# Designing a minibinder against a RelE/ParE toxin

The only tryptophan in this binding site sits on a strand, in a hydrophobic patch it shares with several phenylalanines. It belongs to a Rhodobacterales toxin of the RelE/ParE family, from a type II toxin-antitoxin system. Every structure and every shift in binding described here comes from computation, not experiment.

Target sequence: MKVLLTATAEECLRAIWNHDRHYSETLADGFQRDIDRFMRDMIGDNPEIGHVWHAPRGIRRLIFRKRHNIFYVVRDGSAWILFIFDGRMDINQQIAEAGLDVETLIGRPDV

Starting binder, 82 residues: MSRFQELKERVMGRVRKGMSEEEIKEILREAYEDVKREEPEFEIALLYMIALVASVASELGLSGEEMRRLISILLEVVKELQ

A model of the two together, with the target as the first chain:
């Protein structure tokens, strides 16, 4: 299955690259190639590999190297990458600290 | 130019280091209301706004702590508008 990035996902990757280049441009570039290959190989070969994160919209979540959260949806025979977040952002914890209901926000667990 | 990039540039043009939280809330509130017009699903709109704030913080060279503060301010705005 073809794996395509939305403009939003491209900007997420760009933000990760900008952060990583403080260490090394070579490592930052290598990471971009590694995560791109991972998404194409893992999601492209098995579009159902990600855990269902939002059942009504069919959004799935896959984690790269125990750190990066990849949100995607399968639509019209393609896998569309919607968002990519660095795990250091810990989105679920920040939502909970703000007093927002995480289960309400992320939908029901997959049945 | 994508809608995400248009919103990002609008926010970038207004956010500066040393701004009060109240000023930042107003900027984020306006952006969030714009996002909701196109993405009415709350969870998706929230992720979109988190991506927007992260991208802005990256472009401004903000520290991880400063970015976390911006996310916290965003979540307060979202809570107030629920």
């Amino acid at each position: 299955m073809k794996v395509l990035l939305t403009a939003t996902a491209e900007e997420c990757l760009r933000a990760i690259w900008n952060h990583d280049r403080h260490y090394s441009e070579t490592l930052a570039d290598g990471f971009q190639r590694d995560i791109d290959r991972f998404m194409r190989d893992m999601i492209g070969d098995n579009p159902e590999i990600g855990h269902v994160w939002h059942a009504p919209r069919g959004i799935r979540r896959l984690i790269f190297r125990k750190r990066h959260n990849i949100f995607y949806v399968v639509r019209d025979g393609s896998a569309w990458i919607l968002f990519i977040f660095d795990g250091r952002m810990d989105i679920n914890q920040q939502i909970a600290e703000a007093g927002l209901d995480v289960e309400t926000l992320i939908g029901r667990p997959d049945v | 130019m994508s809608r995400f990039q248009e919103l990002k540039e609008r926010v970038m043009g207004r956010v500066r280091k040393g701004m009060s939280e109240e000023e930042i809330k107003e900027i984020l509130r306006e952006a969030y209301e714009d996002v909701k017009r196109e993405e009415p699903e709350f969870e998706i709109a929230l992720l979109y706004m988190i991506a927007l704030v992260a991208s802005v913080a990256s472009e401004l060279g903000l520290s991880g702590e400063e970015m976390r503060r911006l996310i916290s301010i965003l979540l307060e705005v979202v809570k107030e508008l629920q």

The binder lays helix 3 across that patch, with its L47 against the target's W53, F71, F83 and F85. Helix 1 meets the target around T8 and E11, and helix 4 runs along the target's Q94, I95, A98 and L100. Each variant is built on, and compared with, the best design so far, called the working design. Changes are always in the binder.

## Helix 3 and its neighbours

Q: What do E43R and Y48F, both on helix 3, do together?

A: The pair is predicted to boost binding greatly, and both enter the working design. E43 touched the target's W53, H54 and L105, hydrogen bonding to H54. R43 instead hydrogen bonds to the backbone of the target's W53 and T104, while binder E41 picks up the bond to H54. F48 keeps tyrosine's contact with the target's F83, minus the hydroxyl. This variant cannot divide the credit.

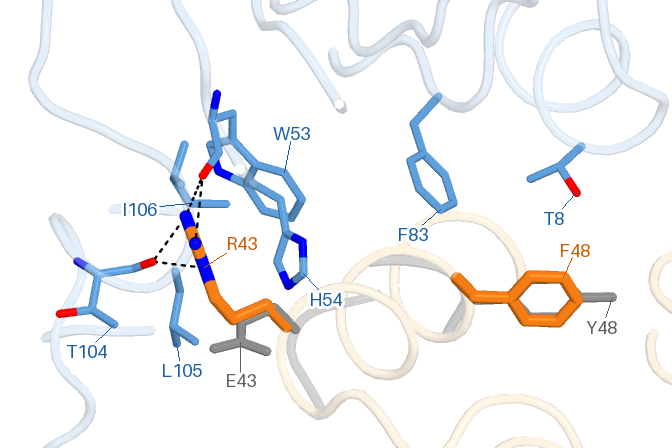
E43R and Y48F near the target's W53, H54, F83 and T104, with old side chains gray, new ones orange and target residues blue. Each close-up shows one of several predicted models, with close polar atoms joined by dashes; the discussion ignores those that don't recur across predictions.

Q: How does R68Y fare on helix 4?

A: It is predicted to impair binding and is dropped. Tyrosine hydrogen bonds to the target's backbone at R88, M89 and D90, but gives up arginine's salt bridge with D90. The charge pair seems worth more than its replacements.

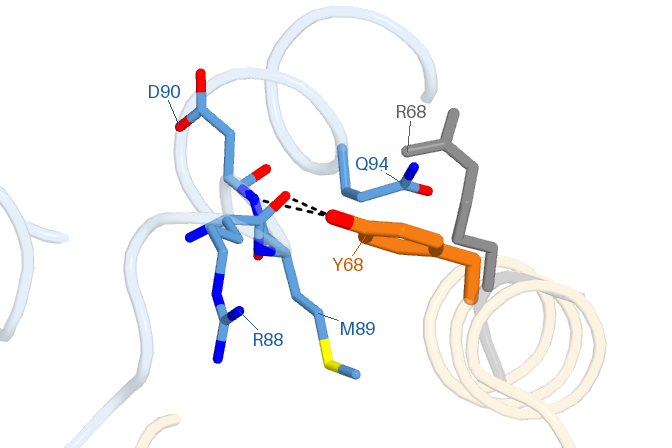
R68Y beside the target's R88, M89, D90 and Q94.

Q: What follows from reversing a helix 3 charge with E59K?

A: The reversal is predicted to diminish binding sharply, so glutamate stays. E59 formed a salt bridge with the target's R14, whereas the variant has no reliable bound structure. Facing an arginine with a lysine plausibly turns attraction into repulsion.

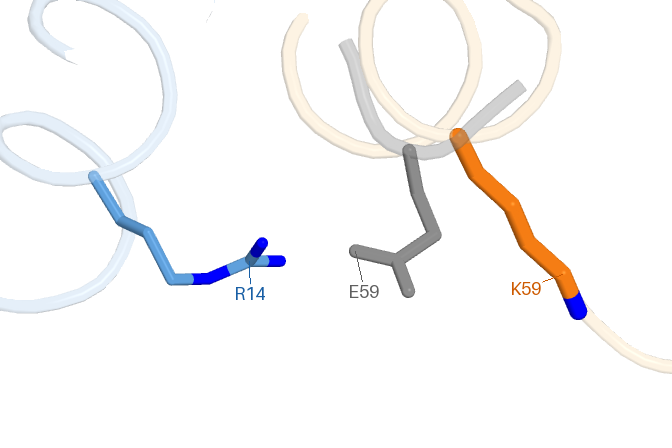
E59K and the target's R14, with the variant overlaid on the earlier pose.

Q: What about E41R, in the loop before helix 3, combined with F48Q?

A: Together they are predicted to impair binding severely, and neither is kept. E41 hydrogen bonded to the target's H54, and F48 lay against its F83. The variant cannot be placed with confidence. A positive charge near the target's R57 could be responsible, as could losing an aromatic ring.

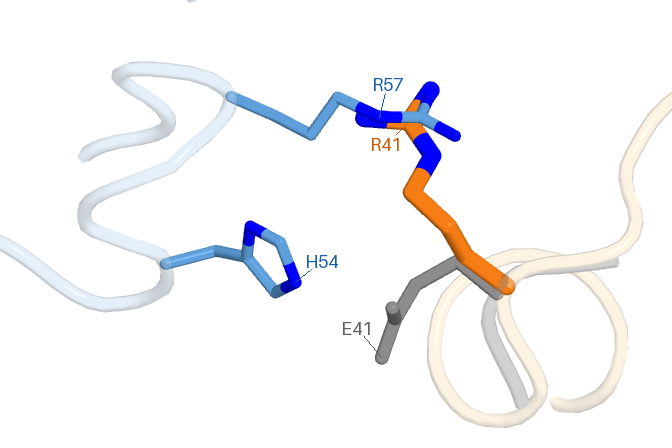
E41R near the target's H54 and R57, superimposed on the earlier pose.

Q: And E41Y by itself?

A: Tyrosine is predicted to improve binding and joins the working design. It trades glutamate's hydrogen bond to the target's H54 for broader contact with H54, P56 and R57. A flat ring suits histidine, proline and the long arm of arginine, which may explain the gain. Elsewhere, binder L75 and V78 reach the target's L100, while F42 and M67 lose contacts.

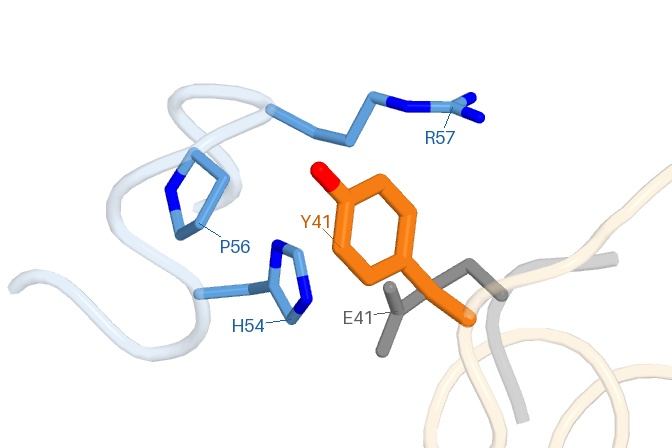
E41Y with the target's H54, P56 and R57.

Q: How does helix 3 respond to I44V with S55D?

A: This combination is predicted to diminish binding heavily and is discarded. I44 rested on the target's H54, R57 and I59, and S55 hydrogen bonded to its E11. No dependable pose emerges afterwards. Valine may leave a gap, and aspartate may repel E11, but the effects cannot be separated.

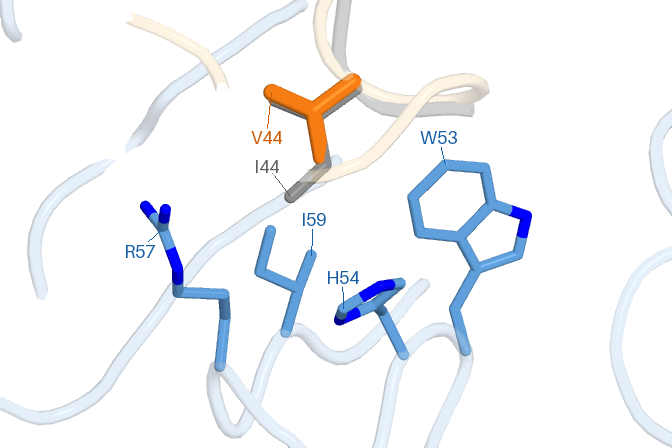
I44V among the target's W53, H54, R57 and I59, shown on the earlier pose.

Q: What happens with F42E and S58T, toward opposite ends of helix 3?

A: They are predicted to impair binding, leaving the working design as it was. F42 had no consistent partner, while E42 touches the target's L105. S58 contacted the target's A15 and hydrogen bonded to N18; T58 engages H19 instead. The salt bridge from binder R68 to the target's D90 also disappears, so the cost may be spread out.

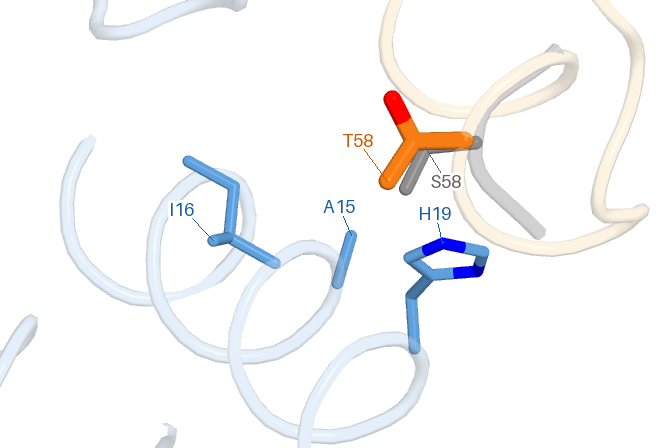
S58T near the target's A15, I16 and H19, with the old binder overlaid on the new pose.

Q: What does A51L do in the middle of helix 3?

A: Leucine is predicted to diminish binding drastically, and alanine remains. A51 sat against the target's F83 and F85, but the variant's placement is uncertain. Alanine's methyl group probably fills the available space, so a larger side chain could prop the helix away from the strands.

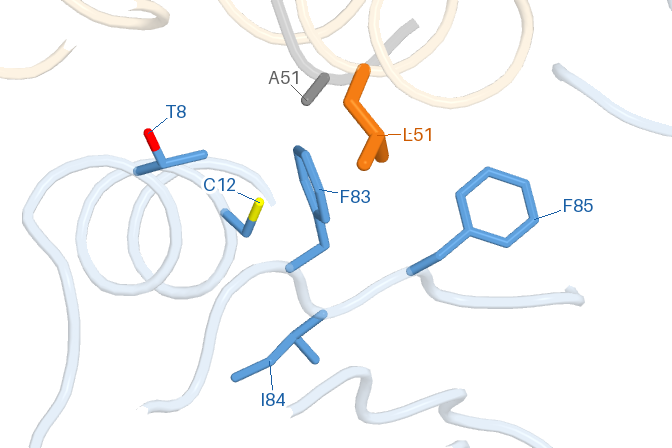
A51L near the target's T8, C12, F83 and F85.

## The flanking helices and the start of helix 3

Q: What is the effect of Q5R on helix 1?

A: It is predicted to boost binding and is carried forward. Q5 only grazed the target's E11. R5 lies against the target's A7 and forms salt bridges with E10 and E11. A long, positive side chain looks well matched to these adjacent acids.

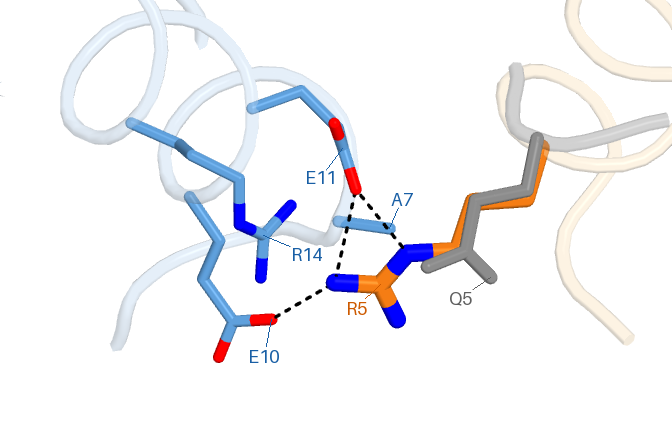
Q5R with the target's A7, E10, E11 and R14.

Q: How does trimming helix 4 with I71V turn out?

A: The trim is predicted to impair binding substantially and is not kept. Valine still touches the target's Q94 and adds M89, but the whole binder shifts. Binder R5 loses the target's A7 and E10, and Y41 loses P56. Isoleucine's extra carbon may help set the angle at which the binder sits.

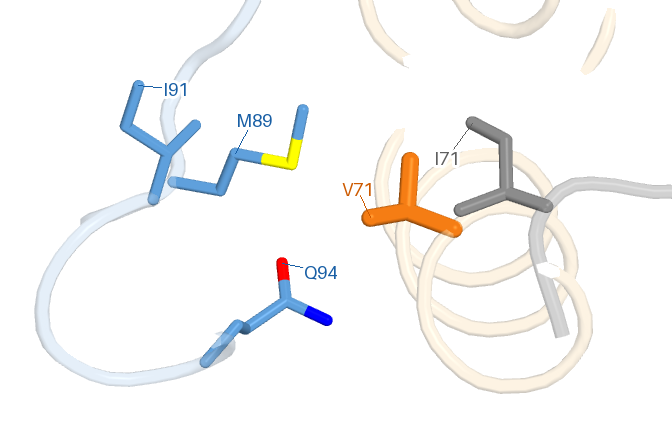
I71V beside the target's M89, I91 and Q94.

Q: What if R43E restores the original glutamate?

A: Going back is predicted to diminish binding, so arginine stays. In the working design, R43 hydrogen bonds to the backbone of the target's W53, touches L105 and pairs with E103. Glutamate turns to the target's H54 and R57, the binder moves, and its E39 loses a salt bridge with R57. This suggests that arginine contributed to the earlier gain from E43R and Y48F.

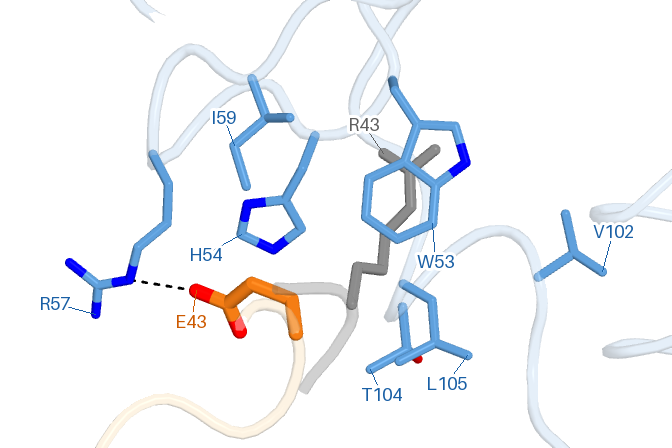
R43E among the target's W53, H54, R57, T104 and L105.

Q: How does R68Y behave in the present working design?

A: Here it is predicted to impair binding severely and is again rejected. Tyrosine touches the target's D90 and Q94, without the salt bridge to D90 or the backbone hydrogen bond with Q94. Binder R43 also loses its pairing with the target's E103. Both tests point to a preference for positive charge beside D90.

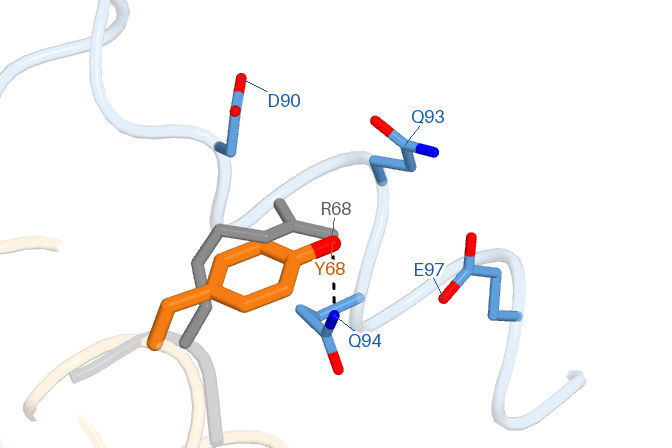
R68Y near the target's D90, Q93, Q94 and E97.

Q: What does R5N do on helix 1?

A: A large drop in binding is predicted, and R5 is retained. Asparagine merely touches the target's E11, giving up A7 and the salt bridges to E10 and E11. Like the original glutamine, it lacks the charge and reach that these acids appear to reward.

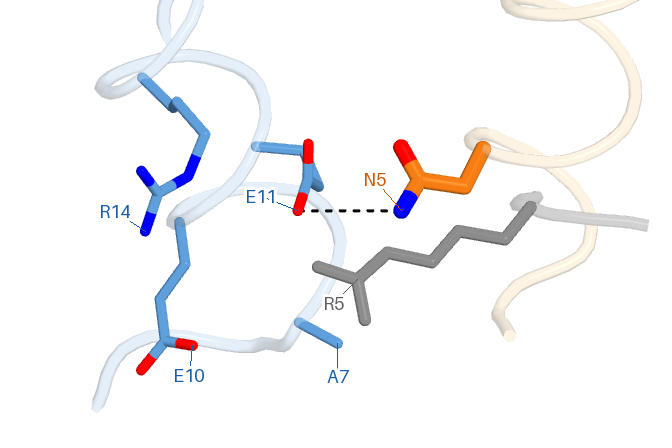
R5N with the target's A7, E10, E11 and R14.

Q: And next door, F4Q?

A: Glutamine is predicted to diminish binding greatly, so phenylalanine stays. F4 covered the target's T8 and E11. Q4 hydrogen bonds to T8 but leaves E11, and binder R5 slips off the target's A7. A new hydrogen bond apparently cannot replace the ring's broad nonpolar surface.

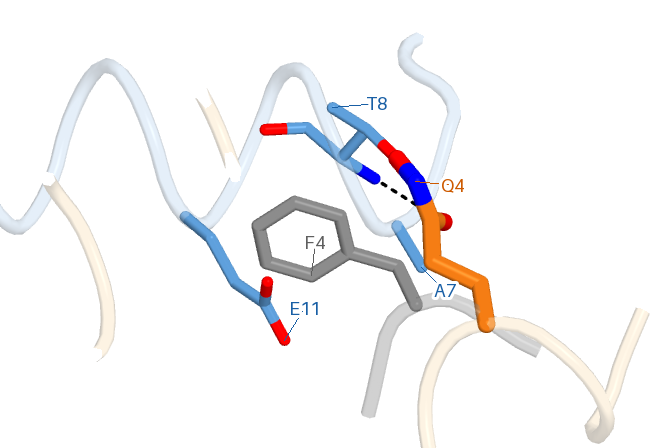
F4Q beside the target's A7, T8 and E11.

## The loop and helix 4

Q: What comes of pairing Y41K in the loop with L75V on helix 4?

A: The pair is predicted to impair binding markedly and is set aside. Y41 lay on the target's H54, P56 and R57, while L75 reached its Q94, I95, A98 and L100. With no trustworthy pose, the cause stays open: lysine brings like charge toward R57, and valine may be too short for the helix 4 contacts.

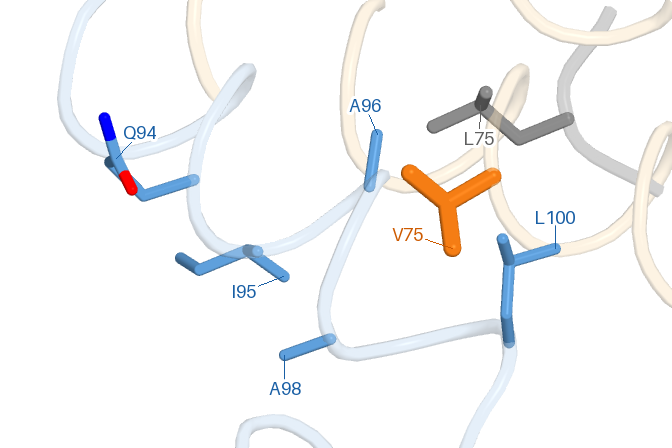
L75V near the target's Q94, I95, A98 and L100.

Q: How about E39H in the loop, with F48T on helix 3?

A: These are predicted to diminish binding steeply, and both are dropped. E39 paired with the target's R57 and F48 touched its F83; the variant settles into no convincing arrangement. Histidine removes the negative charge and threonine the ring. As with F48Q, a second change prevents a verdict on position 48 alone.

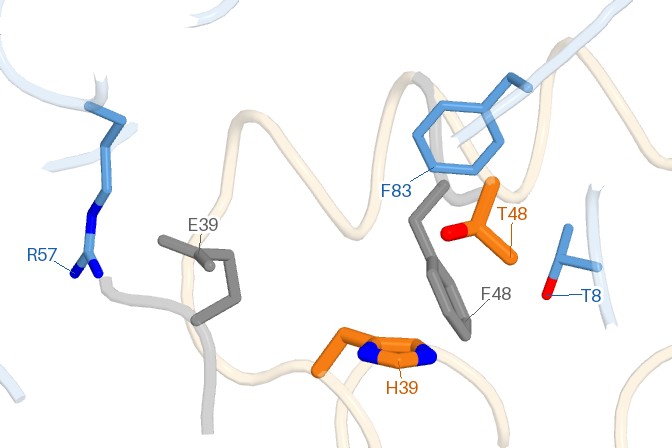
F48T and E39H with the target's T8, R57 and F83.

Q: What does K79Y do near the end of helix 4?

A: It is predicted to impair binding strongly, so lysine is kept. K79 hydrogen bonded to the backbone of the target's A98 and leaned on L100. The variant's pose is unresolved, but a stiff ring may be unable to copy how flexible lysine reaches a backbone carbonyl.

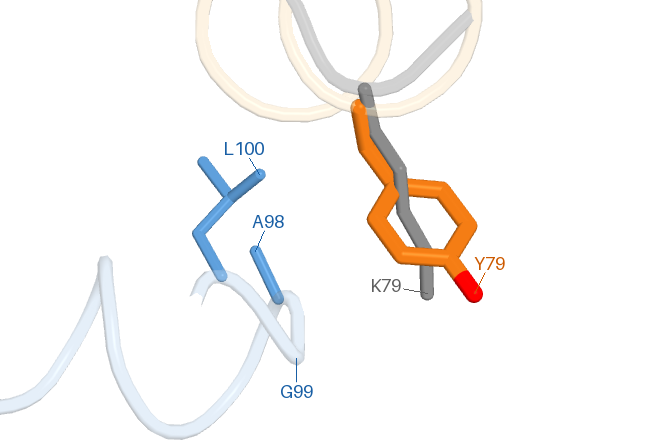
K79Y by the target's A98, G99 and L100, overlaid on the earlier pose.

## The far half of helix 3

Q: What does S58D do on its own?

A: Aspartate is predicted to diminish binding and is not adopted. It keeps serine's contact with the target's A15 and adds H19, but loses the hydrogen bond to N18, as threonine did. Binder R5 also loses the target's A7 and E10. Small, neutral serine may simply fit this spot better.

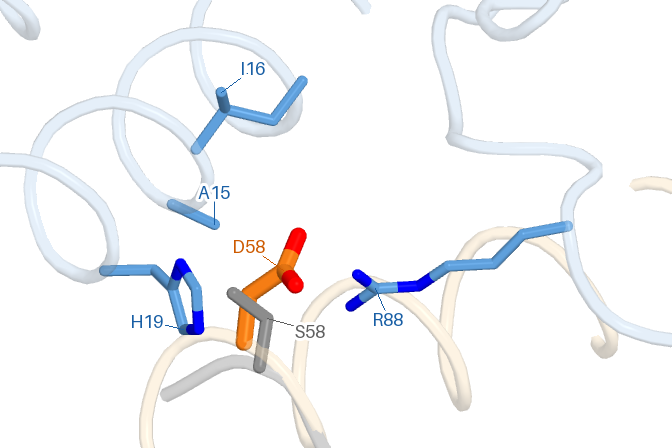
S58D near the target's A15, H19 and R88, with the old binder placed on the new pose.

Q: What about A54I, one turn back along the helix?

A: Isoleucine is predicted to improve binding and enters the working design. Alanine only brushed the target's A15 and M89, whereas I54 rests against F85 and M89. Unlike position 51, this spot seems to have spare room for a hydrophobic group. Binder K79 also moves its backbone contact from the target's A98 to G99.

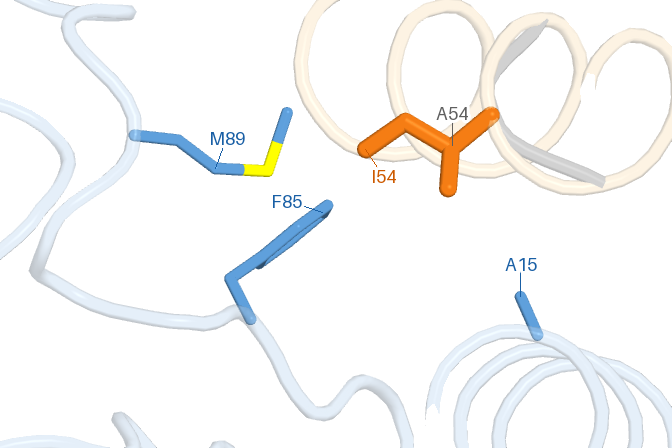
A54I with the target's A15, F85 and M89.

## What this target wants

The best design overall carries Q5R, E41Y, E43R, Y48F and A54I. It is predicted to bind far better than the starting binder, with a confidently modelled interface.

Final sequence: MSRFRELKERVMGRVRKGMSEEEIKEILREAYEDVKREEPYFRIALLFMIALVISVASELGLSGEEMRRLISILLEVVKELQ

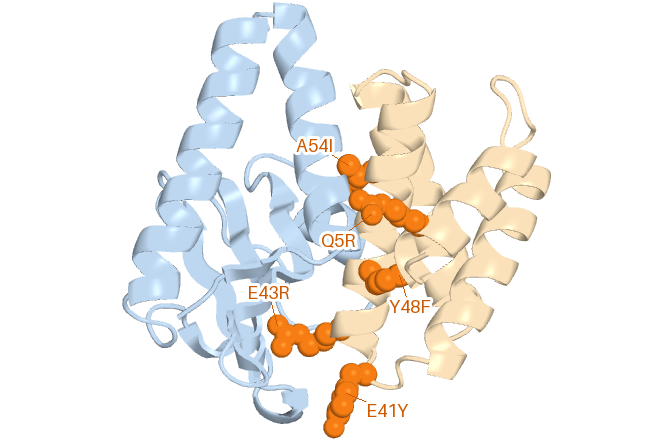
The final complex, with the target pale blue, the binder pale orange and side chains that differ from the start as orange spheres.

The predictions favor a closely fitted hydrophobic face on helix 3. Binder I44, L47, F48, I50, A51 and I54 cover the patch running from the target's W53 through F83 and F85 to M89. Position 51 does best small, while 54 benefits from isoleucine's bulk. On the flanks, they favor rings at binder positions 4 and 41, isoleucine at 71, and keeping L75, though that leucine is never changed alone.

Around the rim, they favor binder arginines facing the target's acids: R5 at E10 and E11, R43 at E103, and R68 at D90. Binder K79 reaches the target's backbone, S58 bonds to its N18, and E39 pairs with its R57. Glutamate is preferred over lysine at binder position 59, although in the final model it lies near the target's like-charged E11 and no longer pairs with R14.

The predictions argue against crowding position 51, shortening 71, replacing the ring at 4 with a polar group, or giving up the rim's charge pairs. A new local contact is no guarantee, since several variants gain one while losing others across the interface.